Fitting a helical minibinder to a VRR-NUC domain

A surface that mixes greasy side chains with charged ones poses a chemical problem: a binder must cover the nonpolar parts without stranding charges away from water. The target here, a VRR-NUC domain-containing protein from an unclassified Caudoviricetes virus, presented such a surface to a 78-residue minibinder. Every structure and binding outcome below came from computation rather than experiment.

Target sequence: MKFNKDIPVFGDASFRGDCKKEDLEAMDFYSWLKFNYPEHADFYIHPKAEGKRTYGQVNYEKRTGGIPTSTPDGLIMHSIPFCVELKRKDHTKSKWQDGQKDKLIGLSKRGCFVGVALGADGMKEAFLKWLEIINHQ

Starting binder: QSPEEVEREFQSVRREFLALAREMVRAGSDPENRAAKQELALLYVSFLENADSVEAIRRHRRRLRAFARRWRALEARR

The two are predicted to dock like this:
Amino acid sequence: MKFNKDIPVFGDASFRGDCKKEDLEAMDFYSWLKFNYPEHADFYIHPKAEGKRTYGQVNYEKRTGGIPTSTPDGLIMHSIPFCVELKRKDHTKSKWQDGQKDKLIGLSKRGCFVGVALGADGMKEAFLKWLEIINHQ
Amino acid sequence: QSPEEVEREFQSVRREFLALAREMVRAGSDPENRAAKQELALLYVSFLENADSVEAIRRHRRRLRAFARRWRALEARR
Repeated sequence: MKFNKDIPVFGDASFRGDCKKEDLEAMDFYSWLKFNYPEHADFYIHPKAEGKRTYGQVNYEKRTGGIPTSTPDGLIMHSIPFCVELKRKDHTKSKWQDGQKDKLIGLSKRGCFVGVALGADGMKEAFLKWLEIINHQ
Repeated sequence: QSPEEVEREFQSVRREFLALAREMVRAGSDPENRAAKQELALLYVSFLENADSVEAIRRHRRRLRAFARRWRALEARR
């Protein structure tokens, strides 16, 4: 996929090969997050267009009529919100969805921590950078 | 609507979102509260993405307050 200079990239952009789909990478990240940072894990959501949704997403959809297609895949609510798009470890197997780049840029202008993360390891890197920022407020 | 009015309304509602989040942290981490925290996170990001007029900001405040009433009612029954 083609990166945008205004959106930080986390992980190894040189990796090529067989790798997990985004939903499995999100599960790996969430398991790590829940074990190490349970207080932040409670506000973590990976919105799914397909498959099993959390009760939180189901309730949101029932009350609002749905989740916008450009909503970031990894969200943690905070005064500096974590809004990081999760992609496969091999970024050449992923695409930008319509409006994702523009949404991330807009969220950055609203004071959110934004980026694109390549695999669960990229997401861990992004989270740890975010944690460093919020702990120095 | 002046940009100053929009910003003032935005920050007021942003503070309401964050205050509710802190209240929910104090309430604990059981599965029902975790689901509610996830719902709040989605409401908050929608607010950040779309709250660019006083009308839109007030619409998001109404959604937040309806959510808060539902969550507090459930908490009172526990």

In the starting model, the binder's first helix lay against target Phe43, Met77 and Ser79. Its second helix made most of the contacts, reaching target Asp42, Ile45, Tyr60, Leu75 and Lys103, among others. Each candidate was made from the baseline, the best design so far, and replaced it only if predicted to bind better. Mutations always refer to the binder.

The first candidate combined Arg34 to Trp with Tyr44 to Leu, both in the second helix. Predicted binding was diminished. Trp34 lay against target Glu50 instead of Asp42, while Leu44 kept target Met77 but lost the tyrosine's contact with Pro81. The whole binder shifted, and neither mutation could be blamed alone.

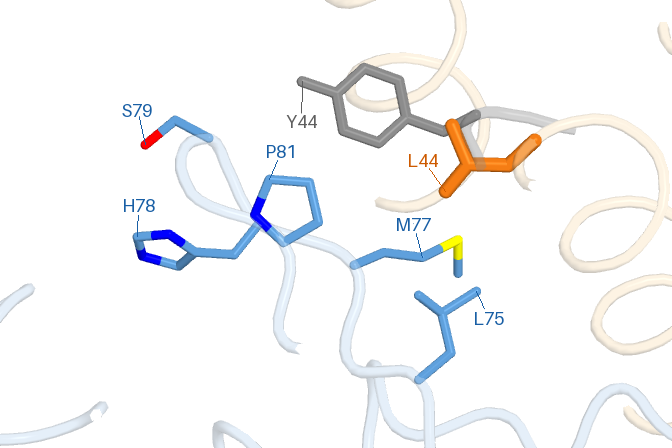
Tyr44 to Leu near target Met77 and Pro81, with the old side chain gray, the new one orange and target residues blue. Only one of the repeated predictions is pictured each time, with dashes for its possible hydrogen bonds; a bond that most other predictions lack is treated as absent in the text.

Lys37 to Arg, in the second helix, was compared with the baseline, and the predicted advantage went to the baseline. Arginine kept the lysine's salt bridge to target Asp42 and its contact with Phe43, so local contacts did not explain the result. Farther away, binder Glu49 lost its salt bridge to target Lys103.

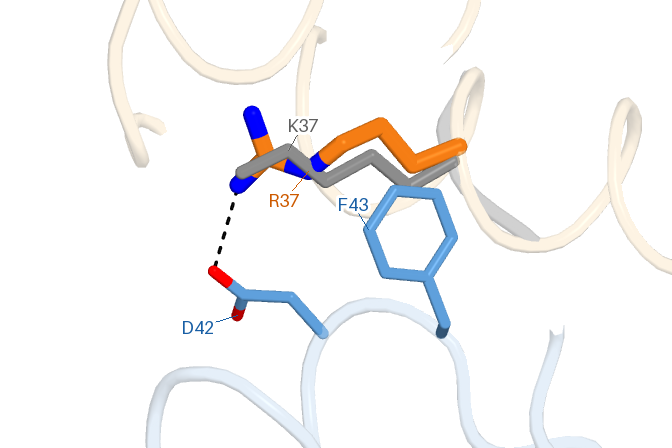
Lys37 to Arg beside target Asp42 and Phe43.

With Ala41 to Trp, in the middle of that helix, the binder was predicted to be on par with the baseline. Alanine had only grazed the target, whereas tryptophan met Ile45, Leu75, Ile76, Met77 and Pro81 and hydrogen-bonded to the Leu75 backbone. Binder Ser29 and Lys37 lost contacts with target Asp42, which may have offset the gain.

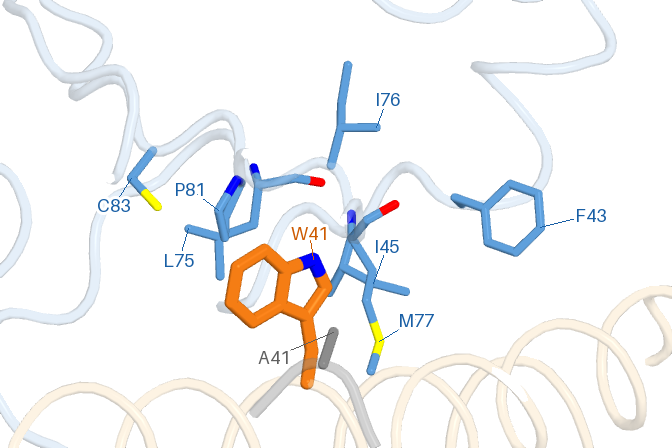
Ala41 to Trp among target Ile45, Leu75, Ile76, Met77 and Pro81.

Leu18 to His, in the first helix, was examined next and weakened predicted binding. Histidine kept the contact with target Ser79 and added His78, but binder Leu48 lost its backbone hydrogen bond to target Arg110. Partly burying a more polar side chain may also have carried a cost.

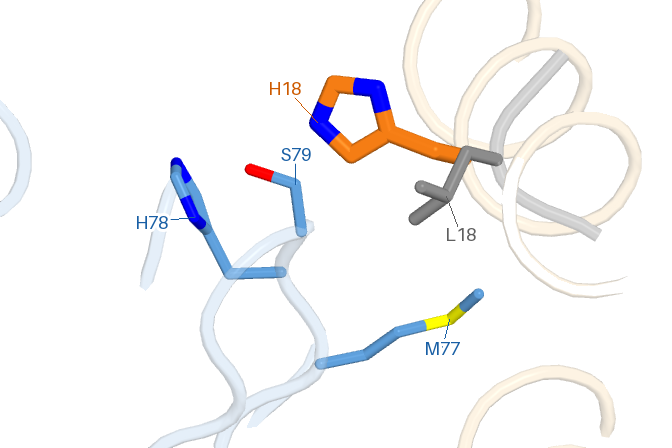
Leu18 to His near target His78 and Ser79.

Arg14 to Trp in the first helix, together with Ala51 to Ser in the loop after the second, lost to the baseline in predicted binding. Tryptophan rested on target Ser79 without the arginine's hydrogen bond to its backbone. Ser51 hydrogen-bonded to target Arg110, though no longer through the backbone as alanine had. Either change could have mattered.

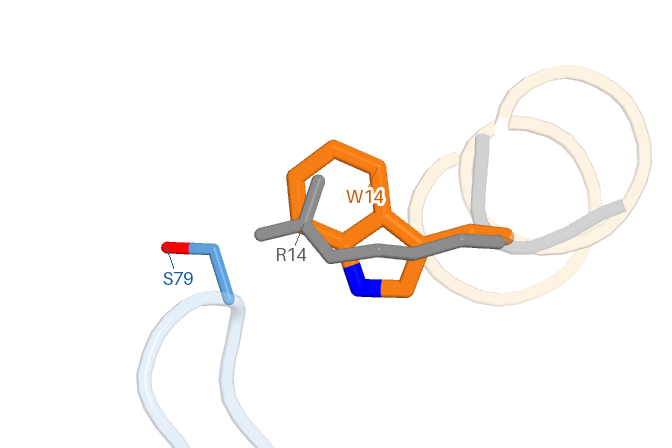
Arg14 to Trp beside target Ser79.

Arg34 to Lys, paired with Ala51 to Ser, gave a binder expected to match the baseline. Lysine only brushed target Asp42, against which arginine had rested. Ser51 this time kept the backbone hydrogen bond to target Arg110 and added another. The effects may have been small, or may have cancelled.

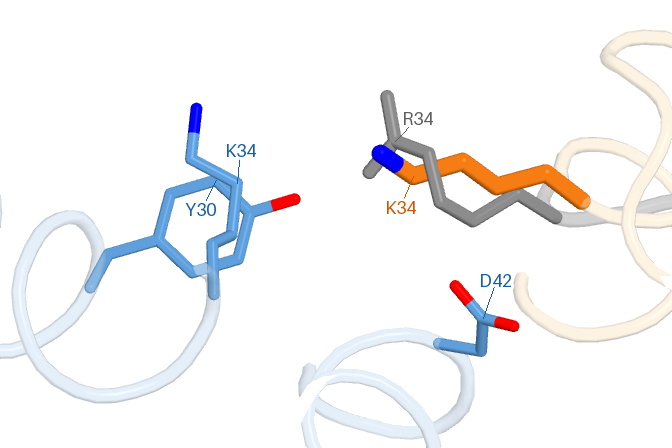
Arg34 to Lys near target Tyr30, Lys34 and Asp42.

Glu49 to Met, near the end of the second helix, enhanced predicted binding. Methionine gave up the salt bridge to target Lys103 but stayed against that residue and Leu107, and also reached Thr71. A flexible nonpolar chain probably suited the leucine and the lysine's hydrocarbon stem better than a carboxylate, which is costly to remove from water. This candidate became the baseline.

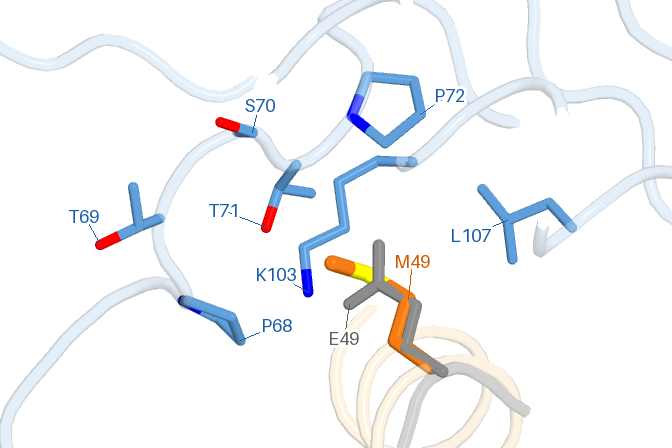
Glu49 to Met among target Thr71, Lys103 and Leu107.

Phe10 to Leu in the first helix and Asn50 to Leu in the second were set against that baseline, and the predicted advantage went to the candidate. Leu10 touched target Arg110 as phenylalanine had, while Leu50 settled onto target Pro68, which asparagine had hardly reached. Binder Ser46 also gained a hydrogen bond to target Tyr60, and binder Arg63 met target Thr64. Covering the nonpolar proline ring was a plausible benefit, but neither mutation was tested alone. Both were carried forward.

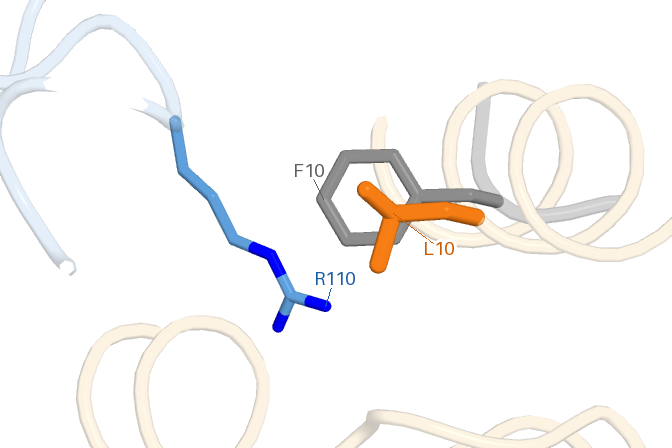
Phe10 to Leu beside target Arg110.

Arg14 to Leu with Ala51 to Ile made what was likely a far poorer binder, by the prediction. Leu14 touched target Ser79 and Pro81 but could not supply the arginine's hydrogen bond. Ile51 lost the backbone bond to target Arg110, perhaps because its branched side chain fitted the loop badly. Binder Gln38 also let go of target Thr54.

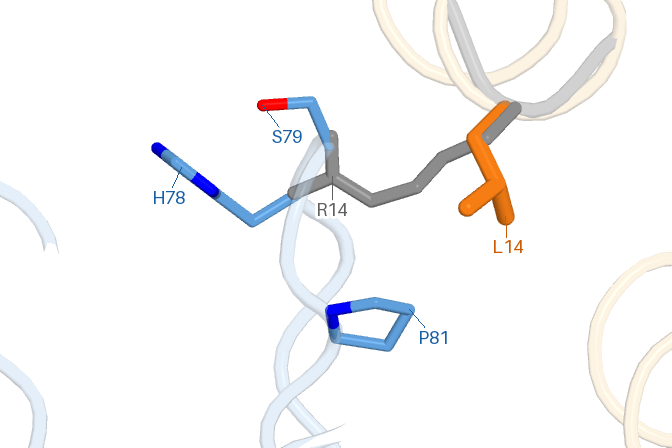
Arg14 to Leu near target His78, Ser79 and Pro81, with the old binder laid onto the new pose.

Ala35 to Glu in the second helix and Arg63 to Ala in the third together reduced predicted binding. Glutamate lay against target Tyr55, which alanine only skimmed in this baseline, while Ala63 lost the contact with target Thr64. Placing a charge against an aromatic ring may have been poor compensation, though the two effects were not separated.

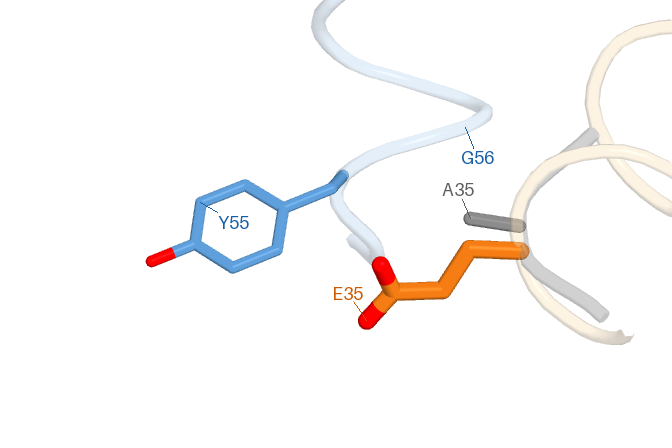
Ala35 to Glu near target Tyr55 and Gly56.

Gln38 to Phe plus Ala41 to Leu, about a helical turn apart, left the baseline with a large predicted advantage. Phenylalanine retained the glutamine's contacts with target Ile45 and Thr54 but not its hydrogen bond to Thr54. Leu41 reached beyond the alanine to rest on target Ile45, Leu75 and Met77. Since position 41 had tolerated tryptophan, the lost hydrogen bond was the likelier cause, although two enlarged neighbors might also have crowded the interface.

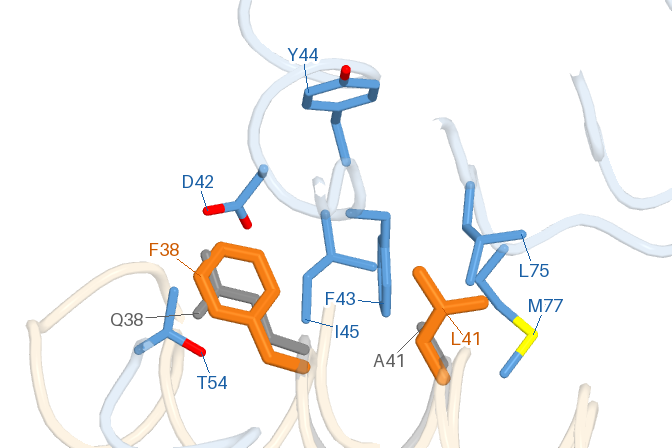
Gln38 to Phe and Ala41 to Leu near target Ile45, Thr54, Leu75 and Met77.

Ala21 to Phe, in the first helix, was predicted to make a better binder than the baseline. The ring kept the alanine's contacts with target Phe43 and Met77 and extended to His78, plausibly filling space among side chains that pair well with aromatics. Binder Val45 also gained target Cys83 and Leu107. Binder Arg14 lost its hydrogen bond to target Ser79, suggesting that this bond was dispensable. Phe21 joined the baseline.

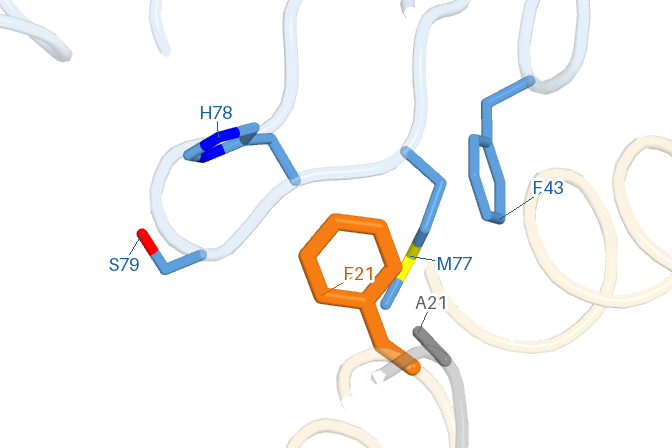
Ala21 to Phe among target Phe43, Met77 and His78.

Glu39 to Val, in the second helix, sharply diminished predicted binding. Glutamate had lain against target Asn59 and Tyr60 and formed a salt bridge with target Arg63. The short, uncharged valine touched only target Gln57, and the binder shifted. Unlike Glu49, this glutamate appeared to help hold the binder in place.

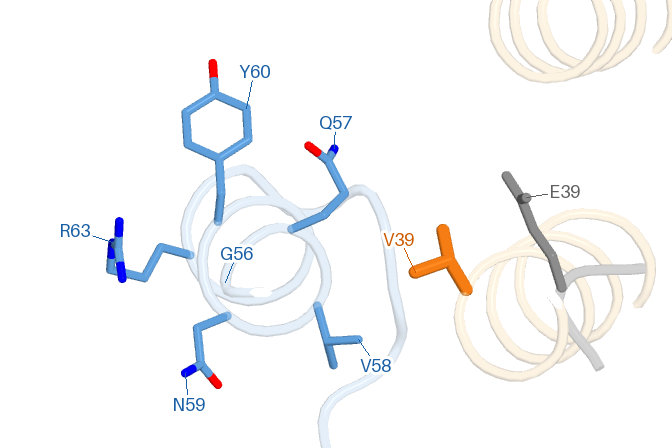
Glu39 to Val near target Gln57, Asn59, Tyr60 and Arg63.

Phe21 to Tyr with Arg59 to Ser tied with the baseline in predicted binding. Tyrosine met the same target residues as phenylalanine: Phe43, Met77 and His78. Binder position 59, in the third helix, made no lasting contact with either side chain.

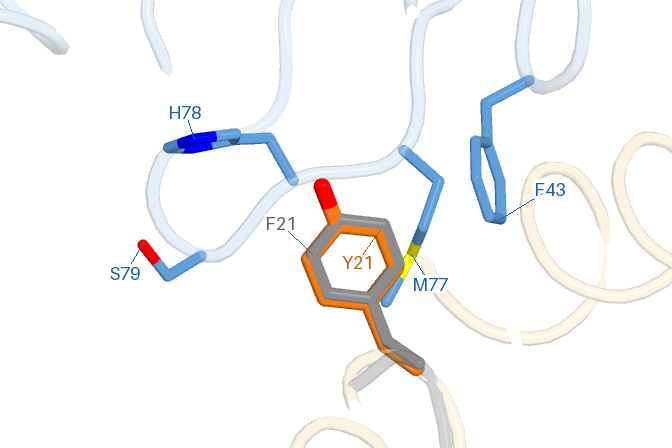
Phe21 to Tyr among target Phe43, Met77 and His78.

Tyr44 to His gave a binder likely on par with the baseline in the model. The smaller ring still touched both target Met77 and Pro81, suggesting that a flat ring could serve here without the tyrosine's hydroxyl.

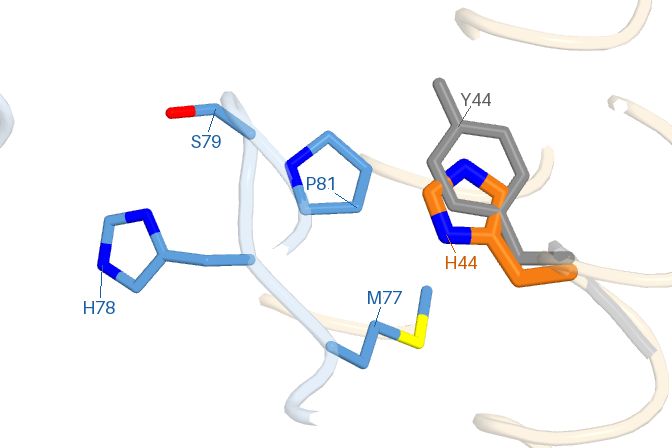
Tyr44 to His beside target Met77 and Pro81.

Arg34 to His was examined with Leu42 to Val, both in the second helix, and predicted binding fell. Histidine hydrogen-bonded to target Asp42, where arginine had simply rested. Valine kept target Ile45 and Ile67 but lost the leucine's reach to Pro47, Gln57 and Tyr60. An underfilled pocket was a reasonable explanation, though the histidine could have contributed.

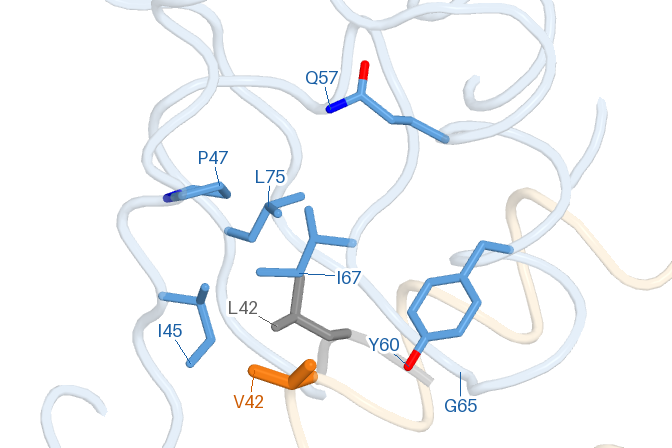
Leu42 to Val among target Ile45, Pro47, Gln57, Tyr60 and Ile67.

Ala41 to Val against the baseline was a predicted tie. Valine added target Phe43, Ile45 and Leu75 to the alanine's contact with Met77, but binder Val45 lost target Cys83 and Leu107. As with tryptophan, extra bulk seemed to redistribute contacts without a net gain.

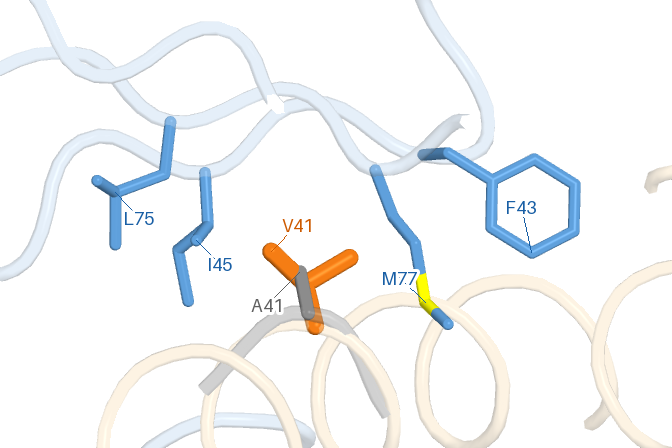
Ala41 to Val among target Phe43, Ile45, Leu75 and Met77.

Phe21 to Tyr on its own was expected to bind about as well as the baseline. Contacts with target Phe43, Met77 and His78 were unchanged, so the ring appeared to matter and the added hydroxyl did not.

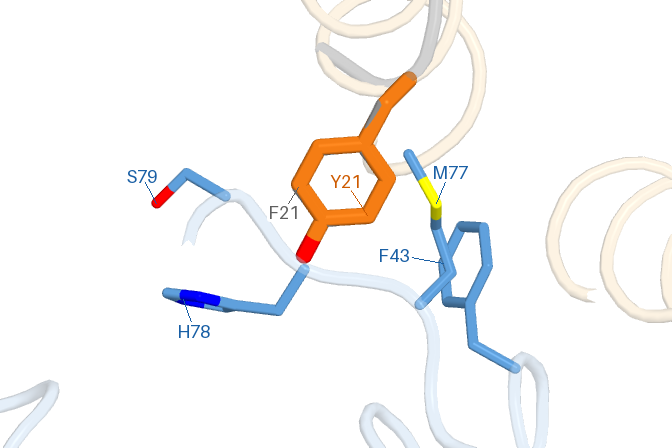
Phe21 to Tyr near target Phe43, Met77, His78 and Ser79.

The best design overall carried Phe10 to Leu, Ala21 to Phe, Glu49 to Met and Asn50 to Leu. It was predicted to bind far better than the start, with a confidently modelled interface.

Final binder: QSPEEVERELQSVRREFLALFREMVRAGSDPENRAAKQELALLYVSFLMLADSVEAIRRHRRRLRAFARRWRALEARR

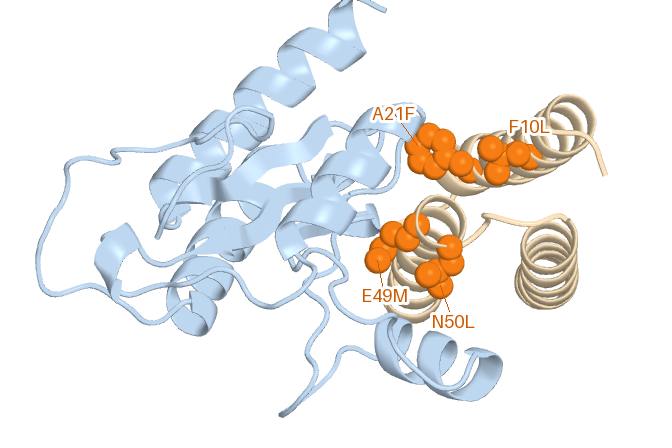
The final complex, with the target pale blue, the binder pale orange and the side chains that differ from the start as orange spheres.

Taken together, the predictions favored an aromatic ring, Phe or Tyr, at binder position 21 against target Phe43, Met77 and His78, and methionine at 49 against target Lys103 and Leu107. With less certainty, since they came from paired mutations, they favored leucine at 50 over target Pro68 and at 42 between target Ile45 and Tyr60. Either Tyr or His served at binder position 44, and leucine was preferred to histidine at 18.

Around that core, the predictions favored keeping particular polar partners: binder Glu39 for target Arg63, lysine rather than arginine at 37 for target Asp42, and probably Gln38 for target Thr54 and a small residue at 51 whose backbone could bond to target Arg110. They argued against trading these for greasy side chains, and offered no reward for extra bulk at 41.